# Reading a minibinder interface on a CULT domain protein

The target is a CULT domain-containing protein from leafhoppers (Cicadellidae), and the binder is a helical miniprotein of 63 residues.

Target sequence: MCLPINNWNLQFTVLLSIIIITTKLSSEKTPTDYILCRQCGTDVASADSLANLHSPAAVSKTNESLFGLDEVYVQSLINPLHIKFNVVTVLESTCVTSARFWVSDHSWFPGYAWKPCTCSRCRQQLGWAFEPLVSADSLKIRASNKGFYTLILDNIISELVSDQLLIVPQTVTVR

Starting binder: MDDLREALADFDVTDKDISEFARVLAAIAMSGRNSAVLDRFESRFSPEKRPILRKLIRDFYDD

Here is the predicted structure of the unmutated complex.
Amino acid sequence: MCLPINNWNLQFTVLLSIIIITTKLSSEKTPTDYILCRQCGTDVASADSLANLHSPAAVSKTNESLFGLDEVYVQSLINPLHIKFNVVTVLESTCVTSARFWVSDHSWFPGYAWKPCTCSRCRQQLGWAFEPLVSADSLKIRASNKGFYTLILDNIISELVSDQLLIVPQTVTVR
Amino acid sequence: MDDLREALADFDVTDKDISEFARVLAAIAMSGRNSAVLDRFESRFSPEKRPILRKLIRDFYDD
């Protein structure tokens, strides 16, 4: 009868420990998903920046599975011309707010002024930045840490979804 | 103070005019900016007010 201790058992134990440590570090530090500009693919916001901020002006609201999250609040908002936008809300975004002044008229969020917000690369409108009226002055070019952004759902795409679409034949994407 | 009223301070406009300009600015800025959208909204104004609207839009976008 032999009770040999095999070196490969020790080797597997070390490998499993390395894999577990690597997996834990990778999964804990990686964001679930990124939000990209649908037109040009530039980073717009981390999915970690999504926040469910309610507008009393919303004409409908749904909870959706989006950007790797199960409870993303999608609101339908209507502008003064009755054009409807389905939006999500984020605390931070790379979109550019170059307009000269904050507009308080027709704000979807009481107590907030707004500016249009456009893609930093292709200038597609991505949504609007919102800033508290008490801190919104003409010299601010972005929402403060007390502000937030609405992003038009039809103008953004999940990075994970976009990566899956890259296996589509190129003749579909030329147009 | 209303930044929109300040932008219009040099023009002889009523409070009703200012409210309509604010509505149109919000509509343009909430719909995206392009010449076809602006042309559509201009048709709602008399010819003497159209230059005022165009200046307001240029000033808002800092053109």

At the start, the binder's second helix and the following loop lie against target N79, P80, L81, H106 and W114. Binder F60, on the fourth helix, rests on target A99, F101, V103 and P116, while binder D62 pairs with target R100.

All structures and effects here come from computation, with no experiment behind them. Each variant changes one binder residue in the running best, initially the starting design. Residues mentioned with numbers above 63 belong to the target, and the rest to the binder.

## 1. L25→Y

L25, on the second helix, packs against target F101. With tyrosine here, the modelled interface deteriorates. No reliable binding pose emerges, perhaps because the larger, hydroxyl-bearing ring fits poorly in a space that suits leucine.

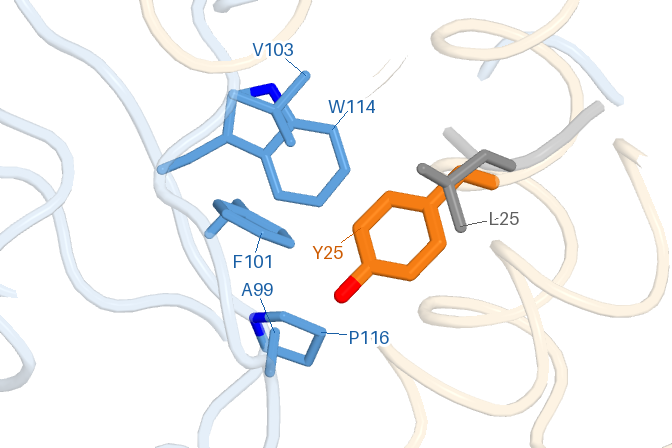
L25→Y near target F101, V103 and W114, with the old side chain gray, the new one orange and target residues blue. These views use one predicted model apiece and draw its polar contacts as dashes; a bond that most other predictions lack is treated as absent in the text.

## 2. D62→W

D62, near the C-terminus, forms a salt bridge with target R100. The predicted effect of tryptophan is negative, and the binder cannot be placed with confidence. Trading a complementary charge for a bulky ring may be responsible.

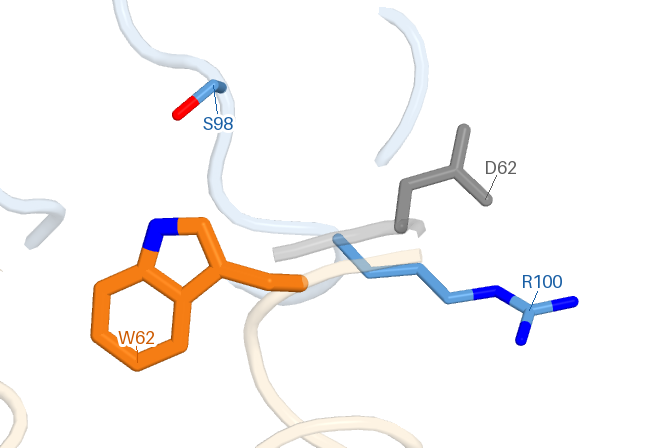
D62→W beside target S98 and R100.

## 3. A29→G

A29, in the loop after the second helix, touches target W114 and hydrogen-bonds to W128 through its backbone. On substitution with glycine, the modelled interface improves greatly, and this variant becomes the running best.

G29 itself only grazes target Q125, but the binder shifts. S19 and R23 now engage target H106, and D3 bonds to the W102 backbone, while M30 leaves W108 and W114. Glycine's small size and flexibility probably let the binder settle differently.

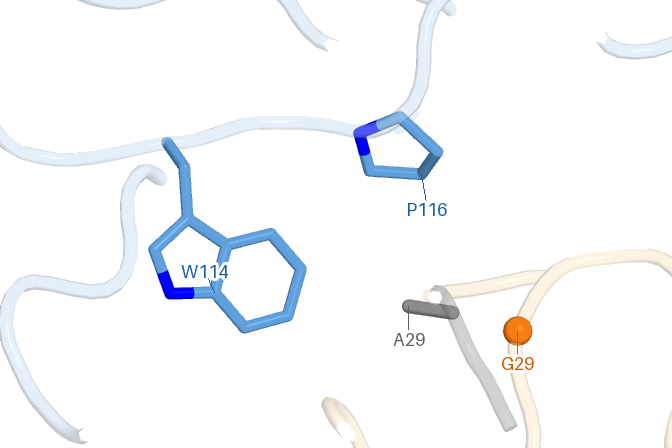
A29→G near target W114 and P116.

## 4. G32→Q

G32 sits in the same loop, without lasting target contact. Glutamine is predicted to be harmful. It finds no partner either, and distant D3 loses its contacts with target F101 and W102. The loop may need glycine's backbone freedom.

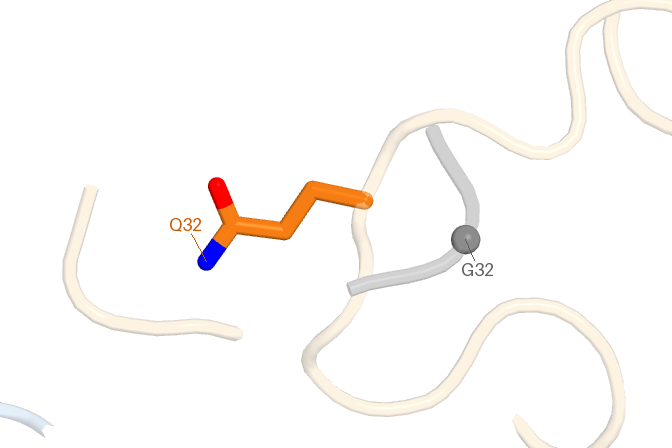
G32→Q, with no target residue close enough to draw.

## 5. L56→F

L56, on the fourth helix, leans on target F101. The predicted effect of phenylalanine is strongly negative. The ring still reaches F101, and M30 gains contacts with N79 and W108, but the D3–W102 and S19–H106 hydrogen bonds disappear. Extra bulk plausibly nudges the binder out of register.

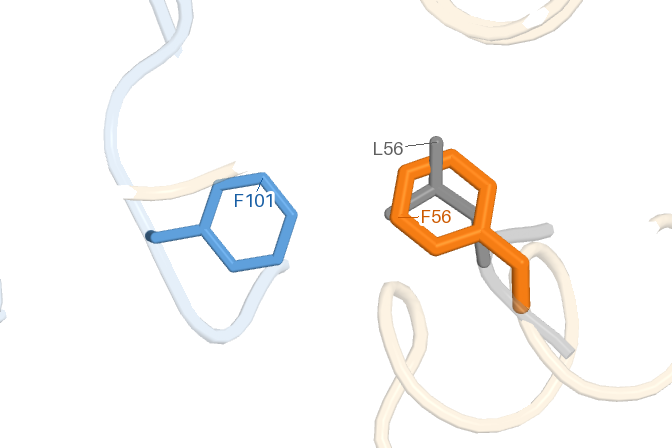
L56→F against target F101.

## 6. D3→M

In the running best, D3 of the N-terminal loop touches target F101, W102 and S138, hydrogen-bonding to the backbones of the last two. With methionine, the modelled interface deteriorates sharply, leaving no dependable pose. Methionine's side chain cannot reproduce those polar bonds, which may contribute.

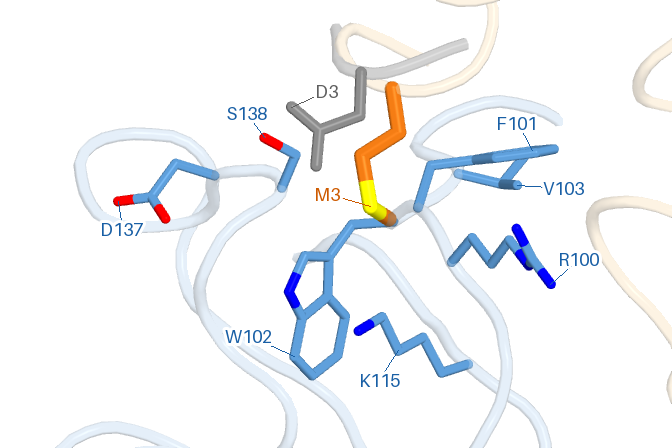
D3→M laid onto the earlier design's pose, near target F101, W102 and S138.

## 7. Y61→F

Y61, on the fourth helix, rests on target P116. Removing its hydroxyl is predicted to be harmful. F61 merely brushes S98 and P116, and although new backbone bonds form to W128 and N79, the L4–F101 and S19–H106 contacts go. The hydroxyl may help orient the ring.

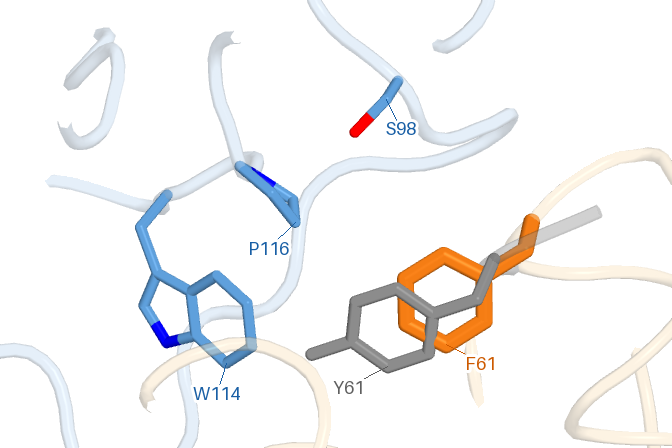
Y61→F near target S98, W114 and P116.

## 8. F41→Q

F41, on the third helix, covers target L81. For glutamine, the predicted effect is negative. Q41 hardly reaches L81, and hydrogen bonds elsewhere rearrange. A polar amide is probably a poor substitute for a broad nonpolar ring against leucine.

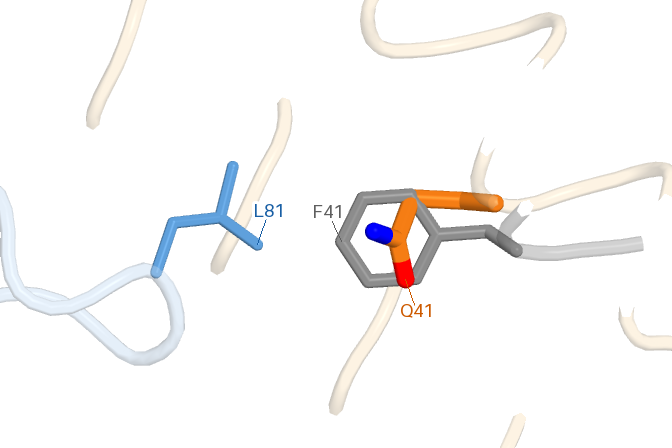
F41→Q beside target L81.

## 9. A7→V

A7, on the first helix, makes no persistent contact with the target. Valine is predicted to be very helpful, and it joins G29 in the running best.

V7 reaches target F101, apparently filling room that alanine leaves empty. The N-terminus also rearranges: M1 packs against W102 and E131, and D2 moves away from the like-charged D105 and pairs its backbone with W102. D3 gives up its hydrogen bond to W102.

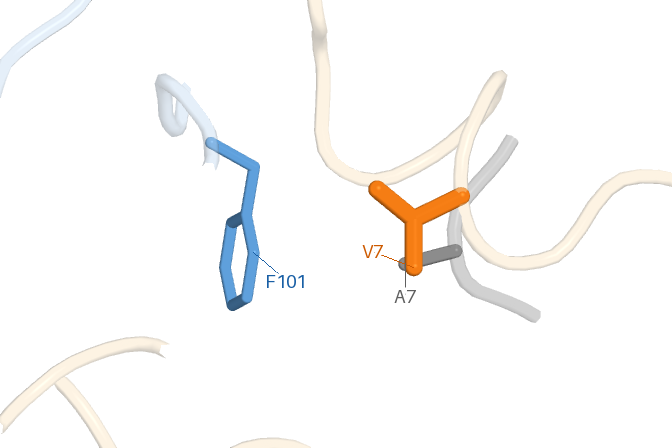
A7→V against target F101.

## 10. D59→E

D59, on the fourth helix, touches target R100 and F101 and shares a backbone hydrogen bond with R100. Lengthened to glutamate, it gives a strongly negative predicted effect. E59 gains a salt bridge to R100 but loses the backbone bond and packing, while M1 and D2 release W102. An exposed charge pair seemingly cannot repay the lost close fit.

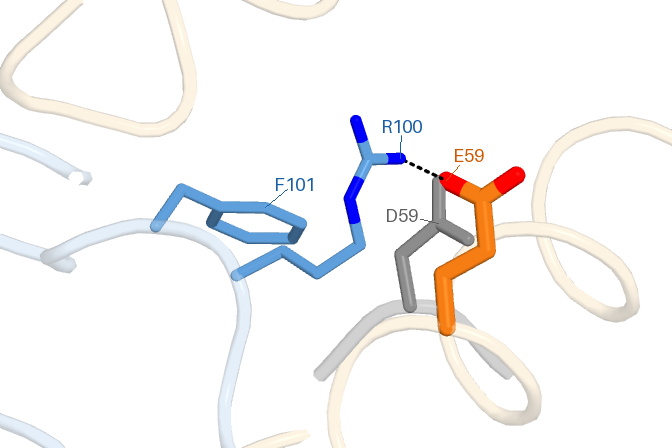
D59→E beside target R100 and F101.

## 11. D3→M

This substitution returns in the V7 background, where D3 only skims target F101, W102 and S104. The modelled interface deteriorates markedly. M3 packs against F101 and S138, yet M1 and D2 lose W102, and D2 again approaches D105. Taken together, both methionine variants suggest that the short, polar aspartate helps arrange the N-terminus, even without direct hydrogen bonds to the target.

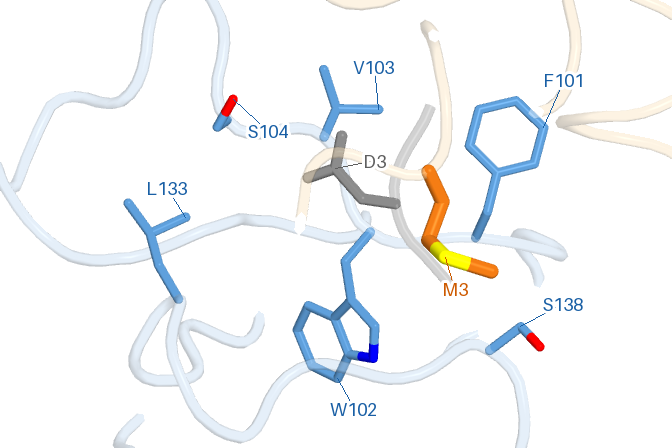
D3→M near target F101, W102 and S138.

## 12. N34→Q

N34 lies in the loop before the third helix and has no consistent target partner. Glutamine, one methylene longer, is predicted to be very harmful, and no trustworthy pose results. Interface contacts do not explain this, though asparagine often stabilizes turns.

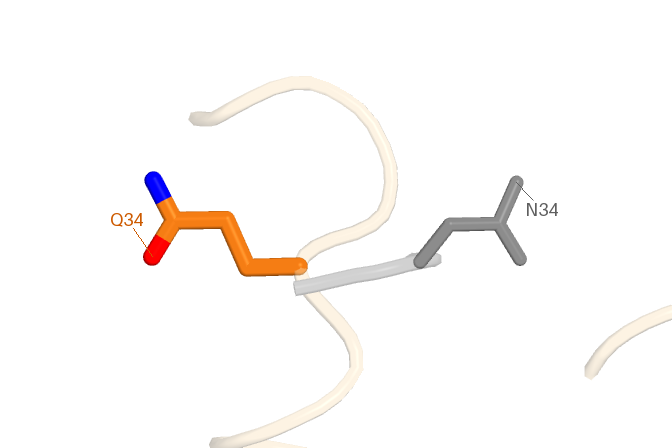
N34→Q laid onto the earlier design's pose, with no target residue close enough to draw.

## 13. L4→I

L4, on the first helix, packs against target F101 and makes a backbone hydrogen bond with W102. The predicted effect of its isomer, isoleucine, is strongly negative. The binder shifts, I4 meets V103 instead, and M1 and D2 lose W102. Branching closer to the backbone likely disturbs the fit along this target segment.

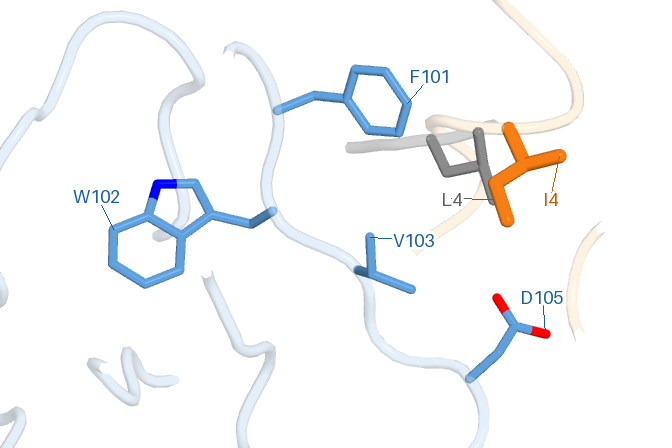
L4→I near target F101, W102 and V103.

## 14. F41→Q

F41 still covers target L81 when glutamine is tried in the V7 background. Here the modelled interface deteriorates severely. Q41 again makes scant contact with L81, and the M1–E131, S19–H106 and M30–P116 contacts vanish. Both results point to a need for nonpolar cover at this site.

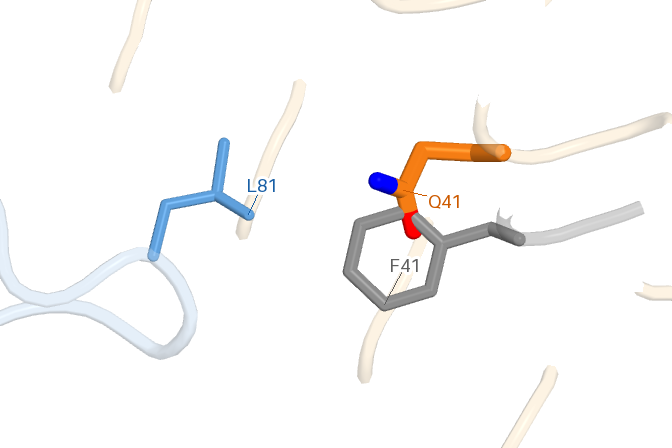
F41→Q beside target L81.

## 15. D62→G

By now D62 has no salt bridge to target R100 and only lightly touches S98. Glycine is predicted to be very harmful, with no credible pose. So slight a contact cannot explain the loss. Since tryptophan also fares badly, aspartate may support the end of the helix or provide useful charge near R100.

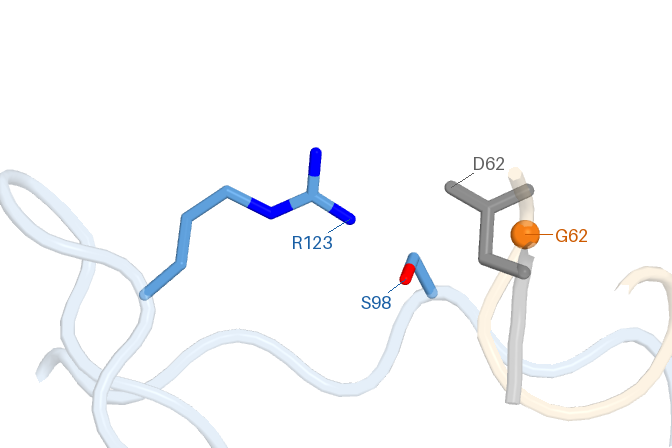
D62→G near target S98 and R123.

## 16. F60→M

F60 nestles among target A99, F101, V103, W114, K115 and P116. With methionine, the predicted effect is strongly negative. M60 retains only F101, W114 and P116, the binder shifts, and L4 loses F101. A slender, flexible chain probably cannot fill this hollow as a flat ring does.

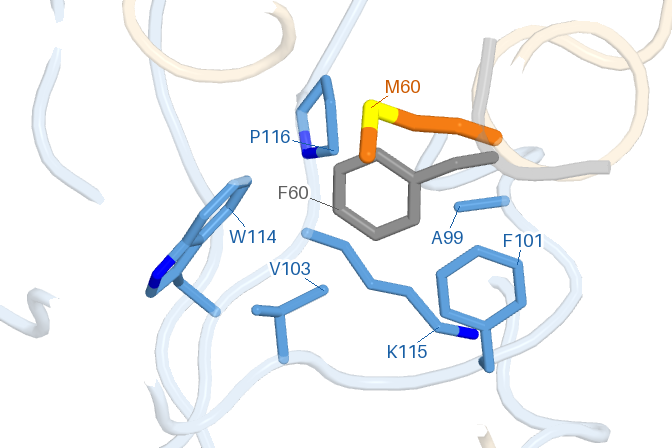
F60→M among target A99, F101, V103, W114, K115 and P116.

## 17. V7→T

V7 packs against target F101, and threonine swaps one of its methyl groups for a hydroxyl. The modelled interface deteriorates greatly, and the binder's placement becomes uncertain. As the two shapes are similar, polarity is the likely problem. Of alanine, valine and threonine, only valine offers both reach and a wholly nonpolar side chain.

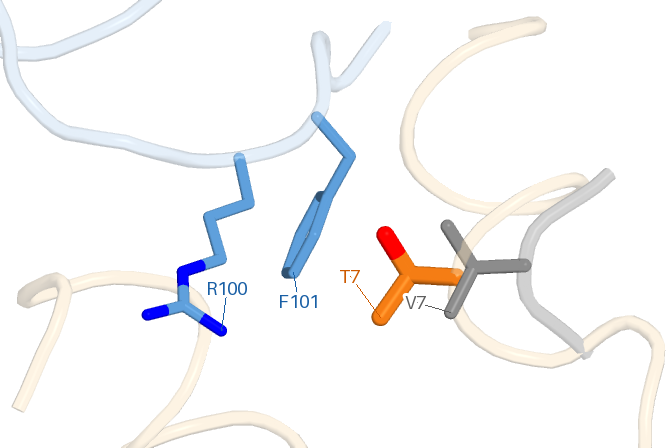
V7→T laid onto the earlier design's pose, near target R100 and F101.

## 18. A27→E

A27, on the second helix, touches target L81 and hydrogen-bonds to N79 through its backbone. Glutamate is predicted to be very harmful, and no convincing pose is found. A long, charged side chain probably fits badly in this close approach to leucine.

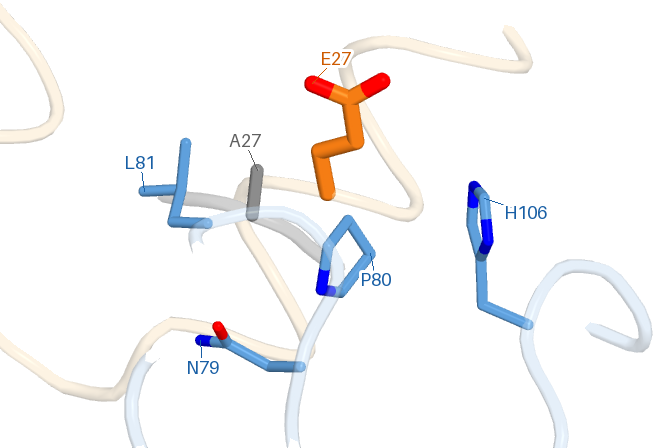
A27→E near target N79, P80 and L81.

## The resulting design

The best design overall carries A29→G and A7→V. Its interface is modelled with confidence and is predicted to be far better than the starting one.

Final binder: MDDLREVLADFDVTDKDISEFARVLAAIGMSGRNSAVLDRFESRFSPEKRPILRKLIRDFYDD

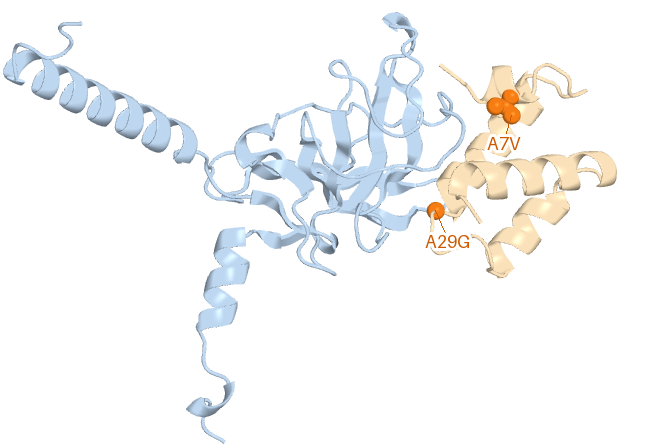
The final complex, with the target pale blue, the binder pale orange and the positions changed by A7→V and A29→G as orange spheres.

## What this target wants from a binder

The predictions favor closely fitted nonpolar side chains around target F101: leucines at binder positions 4, 25 and 56, valine at 7, and phenylalanine at 60, which also reaches W114 and P116. Tyrosine at 61 adds cover on P116. At target L81, they favor a small alanine at 27 and a phenylalanine at 41.

Backbone hydrogen bonds frame this packing, linking binder D2 and L4 to target W102, D59 to R100, S19 to H106 and A27 to N79. The models also prefer glycines at 29 and 32, asparagine at 34, and aspartates at 3, 59 and 62, although several of these have little direct contact with the target.

The changes to avoid, on these predictions, are aromatic rings in place of the leucines around F101, polar or charged groups facing F101 or L81, and a salt bridge gained at the expense of backbone pairing. Even conservative substitutions deserve caution, because the modelled interface appears sensitive to exact side-chain length and branching.